A binder at this site had to cover hydrophobic side chains while accommodating the charged ones around them. The target, a tetratricopeptide repeat protein from Streptomyces (possibly one domain of it), offered a mostly helical surface where leucines and valines lay among glutamates, an aspartate and arginines. Burying nonpolar surface is generally favorable, but taking water from a charged group is costly unless a polar partner replaces it.

Target sequence: MWAGRGEWLCAQEWARLLAGQGCEEQALEVLAPYVATGWWTAVRTTAELLESWGRADEAIVLSRSRLEAGHPLALEFHARLLARHGRDDEAFDLLRPHIQD

The starting binder was a nanobody of 116 residues: QVQLVESGGGLVQPGGRLRLSCAASGFSRSVLLKQWYRQSPGTERELVAAIFVLLGVTDYGDSVKGRFTISRDNAKTTVYLEMNSLKPEDTATYYCSANIGRENYWGRGTQVTVSS

Predicted complex (target, then binder):
Amino acid sequence: MWAGRGEWLCAQEWARLLAGQGCEEQALEVLAPYVATGWWTAVRTTAELLESWGRADEAIVLSRSRLEAGHPLALEFHARLLARHGRDDEAFDLLRPHIQD
Amino acid sequence: QVQLVESGGGLVQPGGRLRLSCAASGFSRSVLLKQWYRQSPGTERELVAAIFVLLGVTDYGDSVKGRFTISRDNAKTTVYLEMNSLKPEDTATYYCSANIGRENYWGRGTQVTVSS
Repeated sequence: MWAGRGEWLCAQEWARLLAGQGCEEQALEVLAPYVATGWWTAVRTTAELLESWGRADEAIVLSRSRLEAGHPLALEFHARLLARHGRDDEAFDLLRPHIQD
Repeated sequence: QVQLVESGGGLVQPGGRLRLSCAASGFSRSVLLKQWYRQSPGTERELVAAIFVLLGVTDYGDSVKGRFTISRDNAKTTVYLEMNSLKPEDTATYYCSANIGRENYWGRGTQVTVSS
């Protein structure tokens, strides 16, 4: 199990402050230990930061790396991310096997 | 000048092993994502493996999972692809790619041929 709830919240806020100052690499370094565990919340947070910096390709690869880990929201997040960046056909192909009617 | 140079390709028998290297130069330490792609004549490029150097995250194409391993050196300037249990279907030109800043760079490729 990762660090406790409070420790993550501090790391997340610290990374957000660094991001606001344009310190992208430092923000990623703060989040890296949490992302390395595969924890969905950390992966999602990091992918969102990358996207906000215009680094969508990296966000997409990171998000895809955790689809098979099976987090309930990972599929929806990845599909939405693809669609926001002009990869609608890939998003449809991803979701098709999971859609009823 | 950013340069990506692949090496380690060659001819190997089915079931064999190879180790590819991708050396990067002329880049900042903000390189986050490095990838291996491959392409056979008449086909589109296919993702083989990806590594987030700073995040410690890896991912693989479905056809190579369990057989290939992507890794990096301690200086994080060279990325490797360990290829085991090679099959004729793995025959391709293998390309290294890196996202540096907001730009994507490609190497010239190294040939891997798996045949008797």

All structures and binding outcomes described here were computational estimates, and none was measured. Residues are numbered sequentially along each chain, not by an antibody scheme.

In the starting model, the binder's CDR2 loop laid F52, L54, L55 and V57 against the target's helices, joined by L32 and L33 of CDR1. N99 and R102 of CDR3 and K65 of the framework met acidic target residues. This design served as the first running best.

## Trial 1: D59→K

Binder D59, a CDR2 residue resting against target S65, was changed to lysine. The variant was expected to be a much weaker binder and was dropped. It could not be placed reliably on the target, so its contacts were unknown, but the reversed charge may have been repelled by nearby target R64.

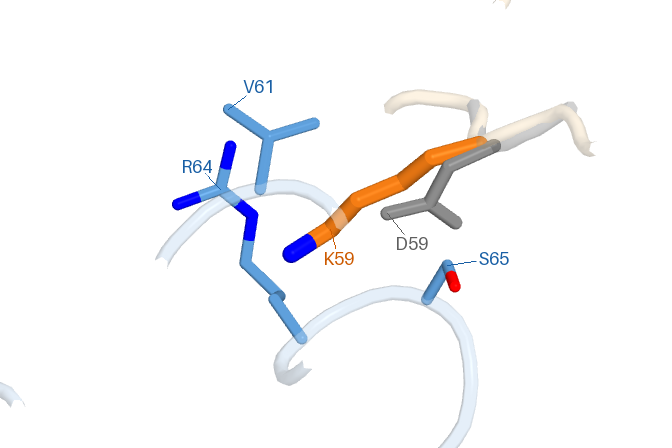
D59→K is overlaid on the earlier design's pose near target V61, R64 and S65, with the old side chain gray, the new one orange and target residues blue. The close-ups each come from a single predicted structure, whose polar contacts are dashed; some don't hold up in repeat predictions, and the text doesn't count them.

## Trial 2: L32→N

In CDR1, asparagine replaced L32, which had touched target L28 and L50. The prediction was for a much stronger binder, and this became the running best. N32 still touched target L28 and formed a hydrogen bond to target E58. Binder L54 and L55 also reached target L28, and L55 gained target T46. The amide probably gave the glutamate a partner that leucine could not, while letting CDR2 settle closer.

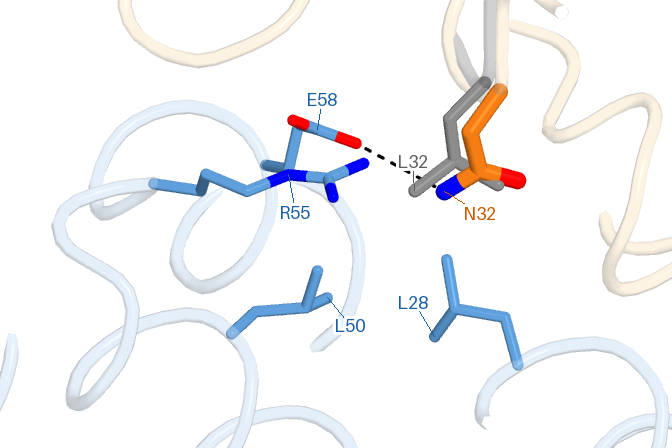
L32→N is shown with target L28, L50, R55 and E58.

## Trial 3: L54→A

Binder L54 in CDR2, which lay against target E25 and L28, was shortened to alanine. A much weaker binder was expected, so leucine stayed. Alanine only grazed the target, and the binder lost both the hydrogen bond from S30 to target E25 and the contact of L55 with target V35. Leucine's bulk apparently helped seat other residues too.

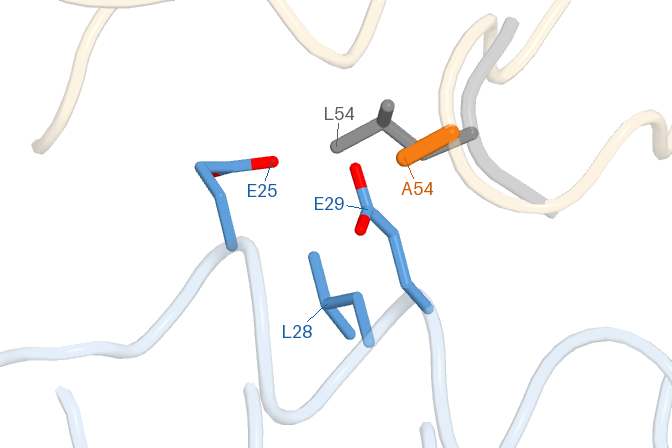
L54→A is shown beside target E25, L28 and E29.

## Trial 4: N99→R

Arginine was placed in CDR3 instead of N99, which had touched target E58. This design was expected to be a much weaker binder and was set aside. R99 touched target D57 and E58 and formed a salt bridge with D57. These seemingly favorable contacts did not explain the result, although confining and desolvating a long charged side chain may have been costly.

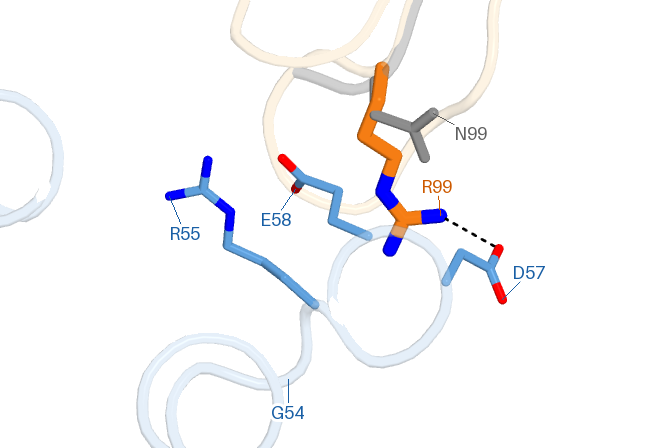
N99→R appears with target G54, R55, D57 and E58.

## Trial 5: N99→L

The same binder asparagine, next to target E58, was changed to leucine. This too was predicted to give a much weaker binder, and N99 remained. Leucine lay against target D57 and E58, while binder R102 lost contact with target G54. It probably screened the carboxylates from water without offering a hydrogen bond in return.

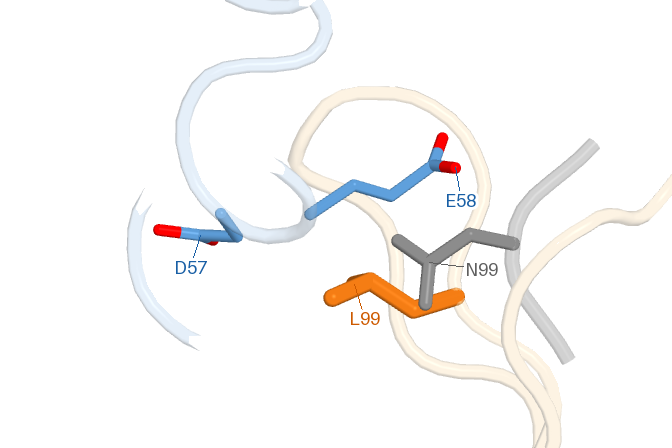
N99→L is shown beside target D57 and E58.

## Trial 6: F52→W

Binder F52 in CDR2, which covered target E58, V61 and L62, became tryptophan. Expected to be a much weaker binder, the variant was discarded. No dependable bound arrangement emerged, so crowding by the larger ring was only a possible explanation.

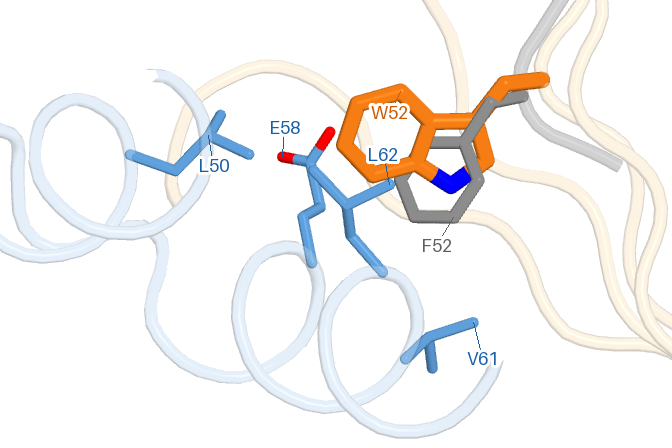
F52→W is drawn with target L50, E58, V61 and L62.

## Trial 7: L55→Y

Tyrosine replaced binder L55, a CDR2 residue sitting among target L28, A32, V35, T46 and L62. The expectation was a much weaker binder, and leucine was retained. Y55 kept target A32, V35 and T46 but lost L28 and L62. Binder L54 and R102 gained contacts, whereas S30, N32 and V57 lost some. A rigid ring with a hydroxyl probably fitted this largely nonpolar patch poorly.

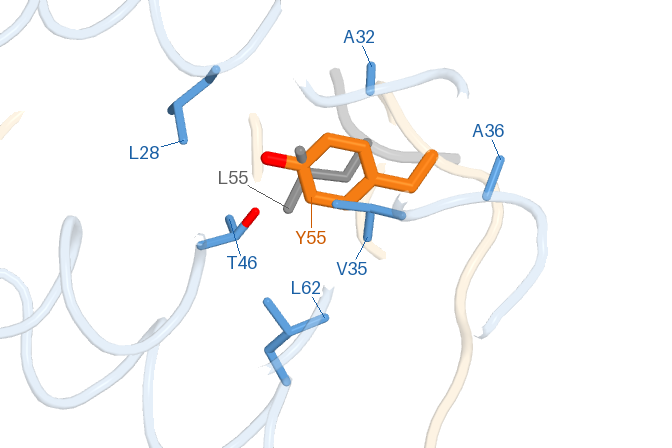
L55→Y appears among target L28, A32, V35, A36, T46 and L62.

## Trial 8: L54→Y

Binder L54, in contact with target E25 and L28, was changed to tyrosine. The variant was expected to be a weaker binder and was not kept. Y54 preserved both contacts and added target E29, but binder L55 lost target V35. The ring may have gained surface at the expense of its neighbor's fit.

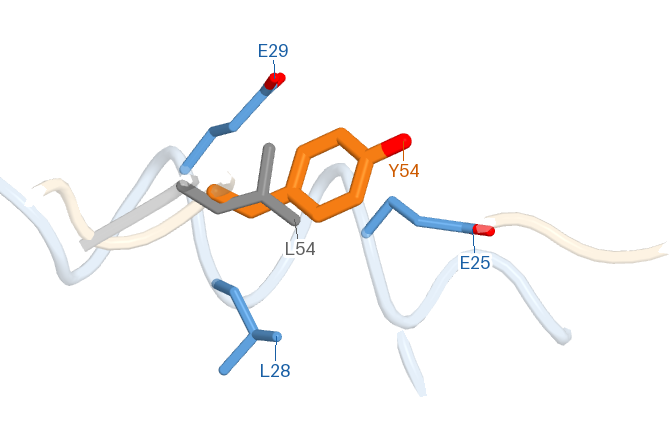
L54→Y is shown with target E25, L28 and E29.

## Trial 9: L55→V

Valine took the place of binder L55 at the patch of target L28, A32, V35, T46 and L62. A much weaker binder was predicted, leaving the running best unchanged. The modelled complex was too uncertain for contacts to be assigned. Being shorter and branched nearer the backbone, valine may have been unable to span the patch.

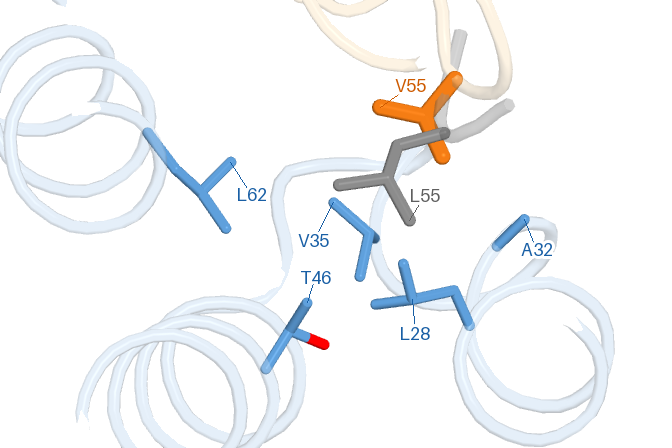
L55→V is drawn with target L28, A32, V35, T46 and L62.

## Trial 10: D59→E

In the running best, binder D59 formed a salt bridge with target R64 and touched target S65. Lengthening it to glutamate was expected to yield a weaker binder, so aspartate stayed. E59 kept the salt bridge but lost the serine contact, suggesting that length mattered here as well as charge.

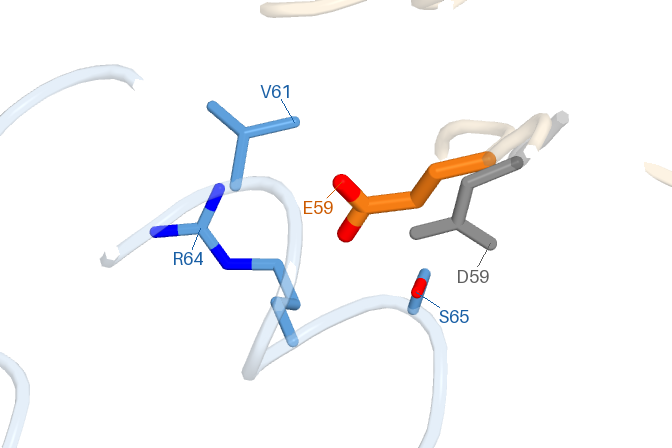
D59→E appears beside target V61, R64 and S65.

## Trial 11: L54→S

Serine was substituted for binder L54, which rested on target E25 and L28. The design was expected to be a much weaker binder and was dropped. S54 merely brushed target E25 and A32, and binder S30, N32 and L55 all lost interactions. As with alanine, the side chain seemed too small to support this part of the interface.

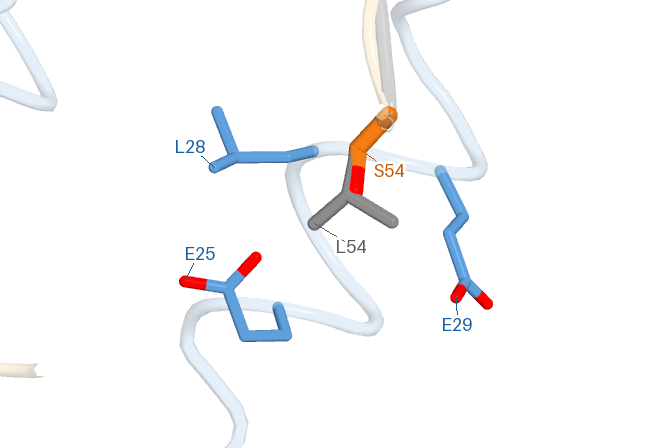
L54→S is shown near target E25, L28 and E29.

## Trial 12: F52→I

Binder F52, lying over target E58, V61 and L62, was changed to isoleucine. The variant was expected to be a stronger binder, making L32→N/F52→I the running best. I52 touched the same target residues. Binder N32 moved its hydrogen bond from target E58 to target R55 while touching both, and binder N32 and L55 lost target L28. The contacts did not clearly explain the gain, but a preference for less bulk would also fit the tryptophan result.

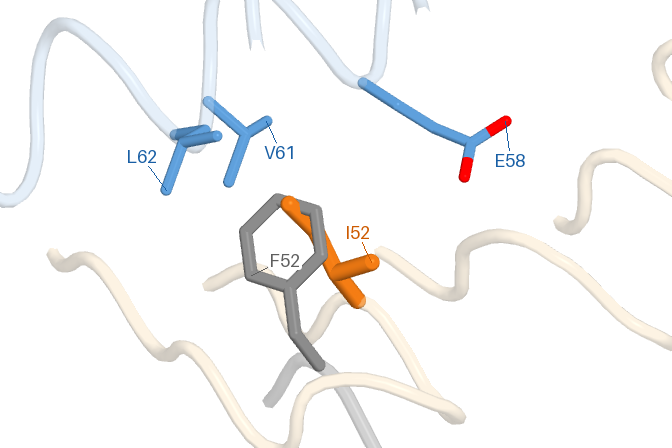
F52→I is drawn with target E58, V61 and L62.

## Trial 13: N99→R

Binder N99 now formed a hydrogen bond to target D57, and arginine was tried in this setting. Once more a much weaker binder was expected, and asparagine was kept. R99 made a salt bridge with target D57 and a hydrogen bond to the backbone of target G54. However, binder L54 lost target E29 and binder D59 lost target S65. Accommodating the long side chain may have shifted the binder enough to disturb CDR2.

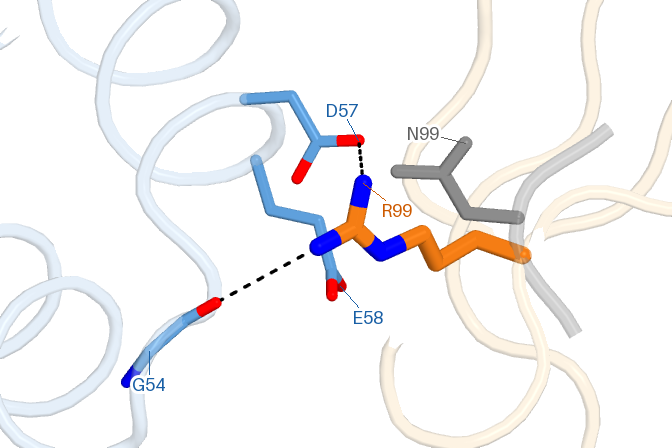
N99→R is shown with target G54, D57 and E58.

## Trial 14: N32→S

Binder N32, which touched target R55 and E58 and was hydrogen-bonded to the arginine, became serine. The prediction was for a weaker binder, so N32 remained. S32 bonded to target E58, but binder L33 lost target V61 and binder D59 lost target S65. Polarity alone seemed insufficient, and the amide's longer reach may have mattered.

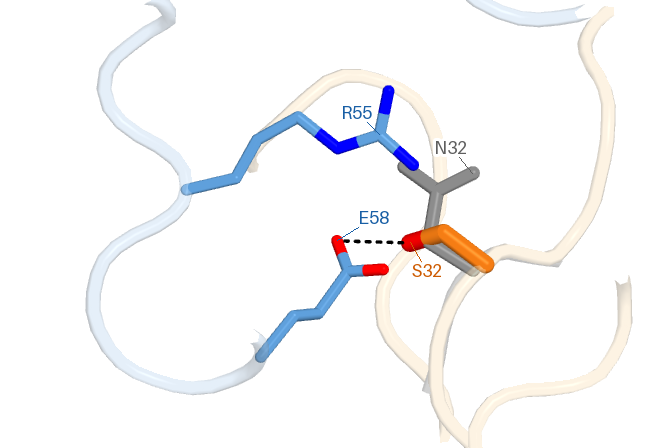
N32→S appears beside target R55 and E58.

## Trial 15: V31→P

Proline replaced binder V31, a CDR1 residue with no consistent target contact. This design was expected to be a stronger binder and became the running best. P31 made no lasting contact either, but binder N32 returned its hydrogen bond from target R55 to E58, and binder L55 regained target L28 and T46. The bond from binder S30 to target E25 was lost. Proline restricts the backbone, so it may have acted indirectly through the loop's shape.

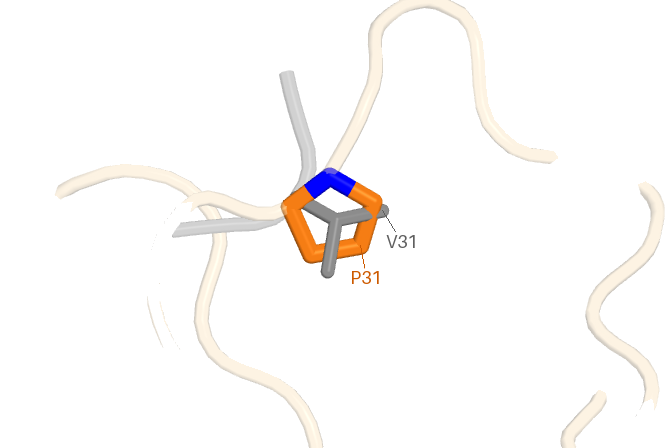
V31→P is shown with no target residue close enough to be drawn.

## Trial 16: L55→F

Binder L55, now touching target L28, A32 and T46, was changed to phenylalanine. A weaker binder was expected, and the change was not adopted. F55 kept those contacts and added target V35 and L62, while binder L54 lost target E25. Broader coverage evidently did not compensate, perhaps because the rigid ring displaced its neighbor.

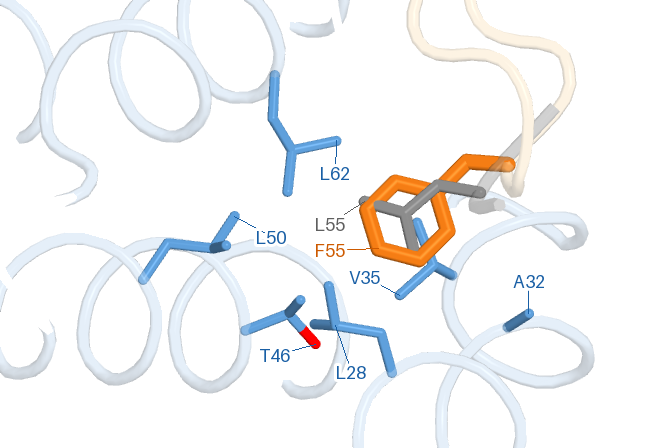
L55→F is drawn among target L28, A32, V35, T46, L50 and L62.

## The resulting design and the site's preferences

The overall best design carried V31→P/L32→N/F52→I and was expected to be a much stronger binder than the start, with a confidently predicted interface.

Final sequence: QVQLVESGGGLVQPGGRLRLSCAASGFSRSPNLKQWYRQSPGTERELVAAIIVLLGVTDYGDSVKGRFTISRDNAKTTVYLEMNSLKPEDTATYYCSANIGRENYWGRGTQVTVSS

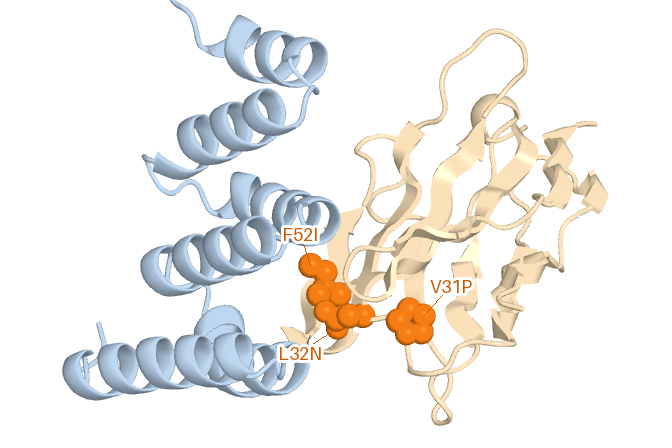
The whole final complex is shown with the target pale blue, the binder pale orange and side chains that differ from the start as orange spheres.

The predictions favored medium-sized aliphatic side chains in CDR2: I52 on target V61 and L62, L54 along target E25, L28 and E29, and L55 on target L28, A32 and T46. Around them, they favored compact polar residues, with binder N32 bonded to target E58, N99 to target D57, and D59 paired with target R64. Proline was preferred at binder position 31, probably for loop shape. Binder L33, A50 and V57 added packing, and binder R29, D62, K65 and R102 formed salt bridges with target E25, R64, E68 and E24 respectively, although none of these positions was varied.

On the binder, the predictions disfavored aromatic rings at 52, 54 and 55, smaller side chains at 54 and 55, leucine or serine at 32, leucine or arginine at 99, and lysine or glutamate at 59. An added contact or salt bridge was a poor guide by itself, and the favored side chains appeared to match their surroundings in both size and polarity.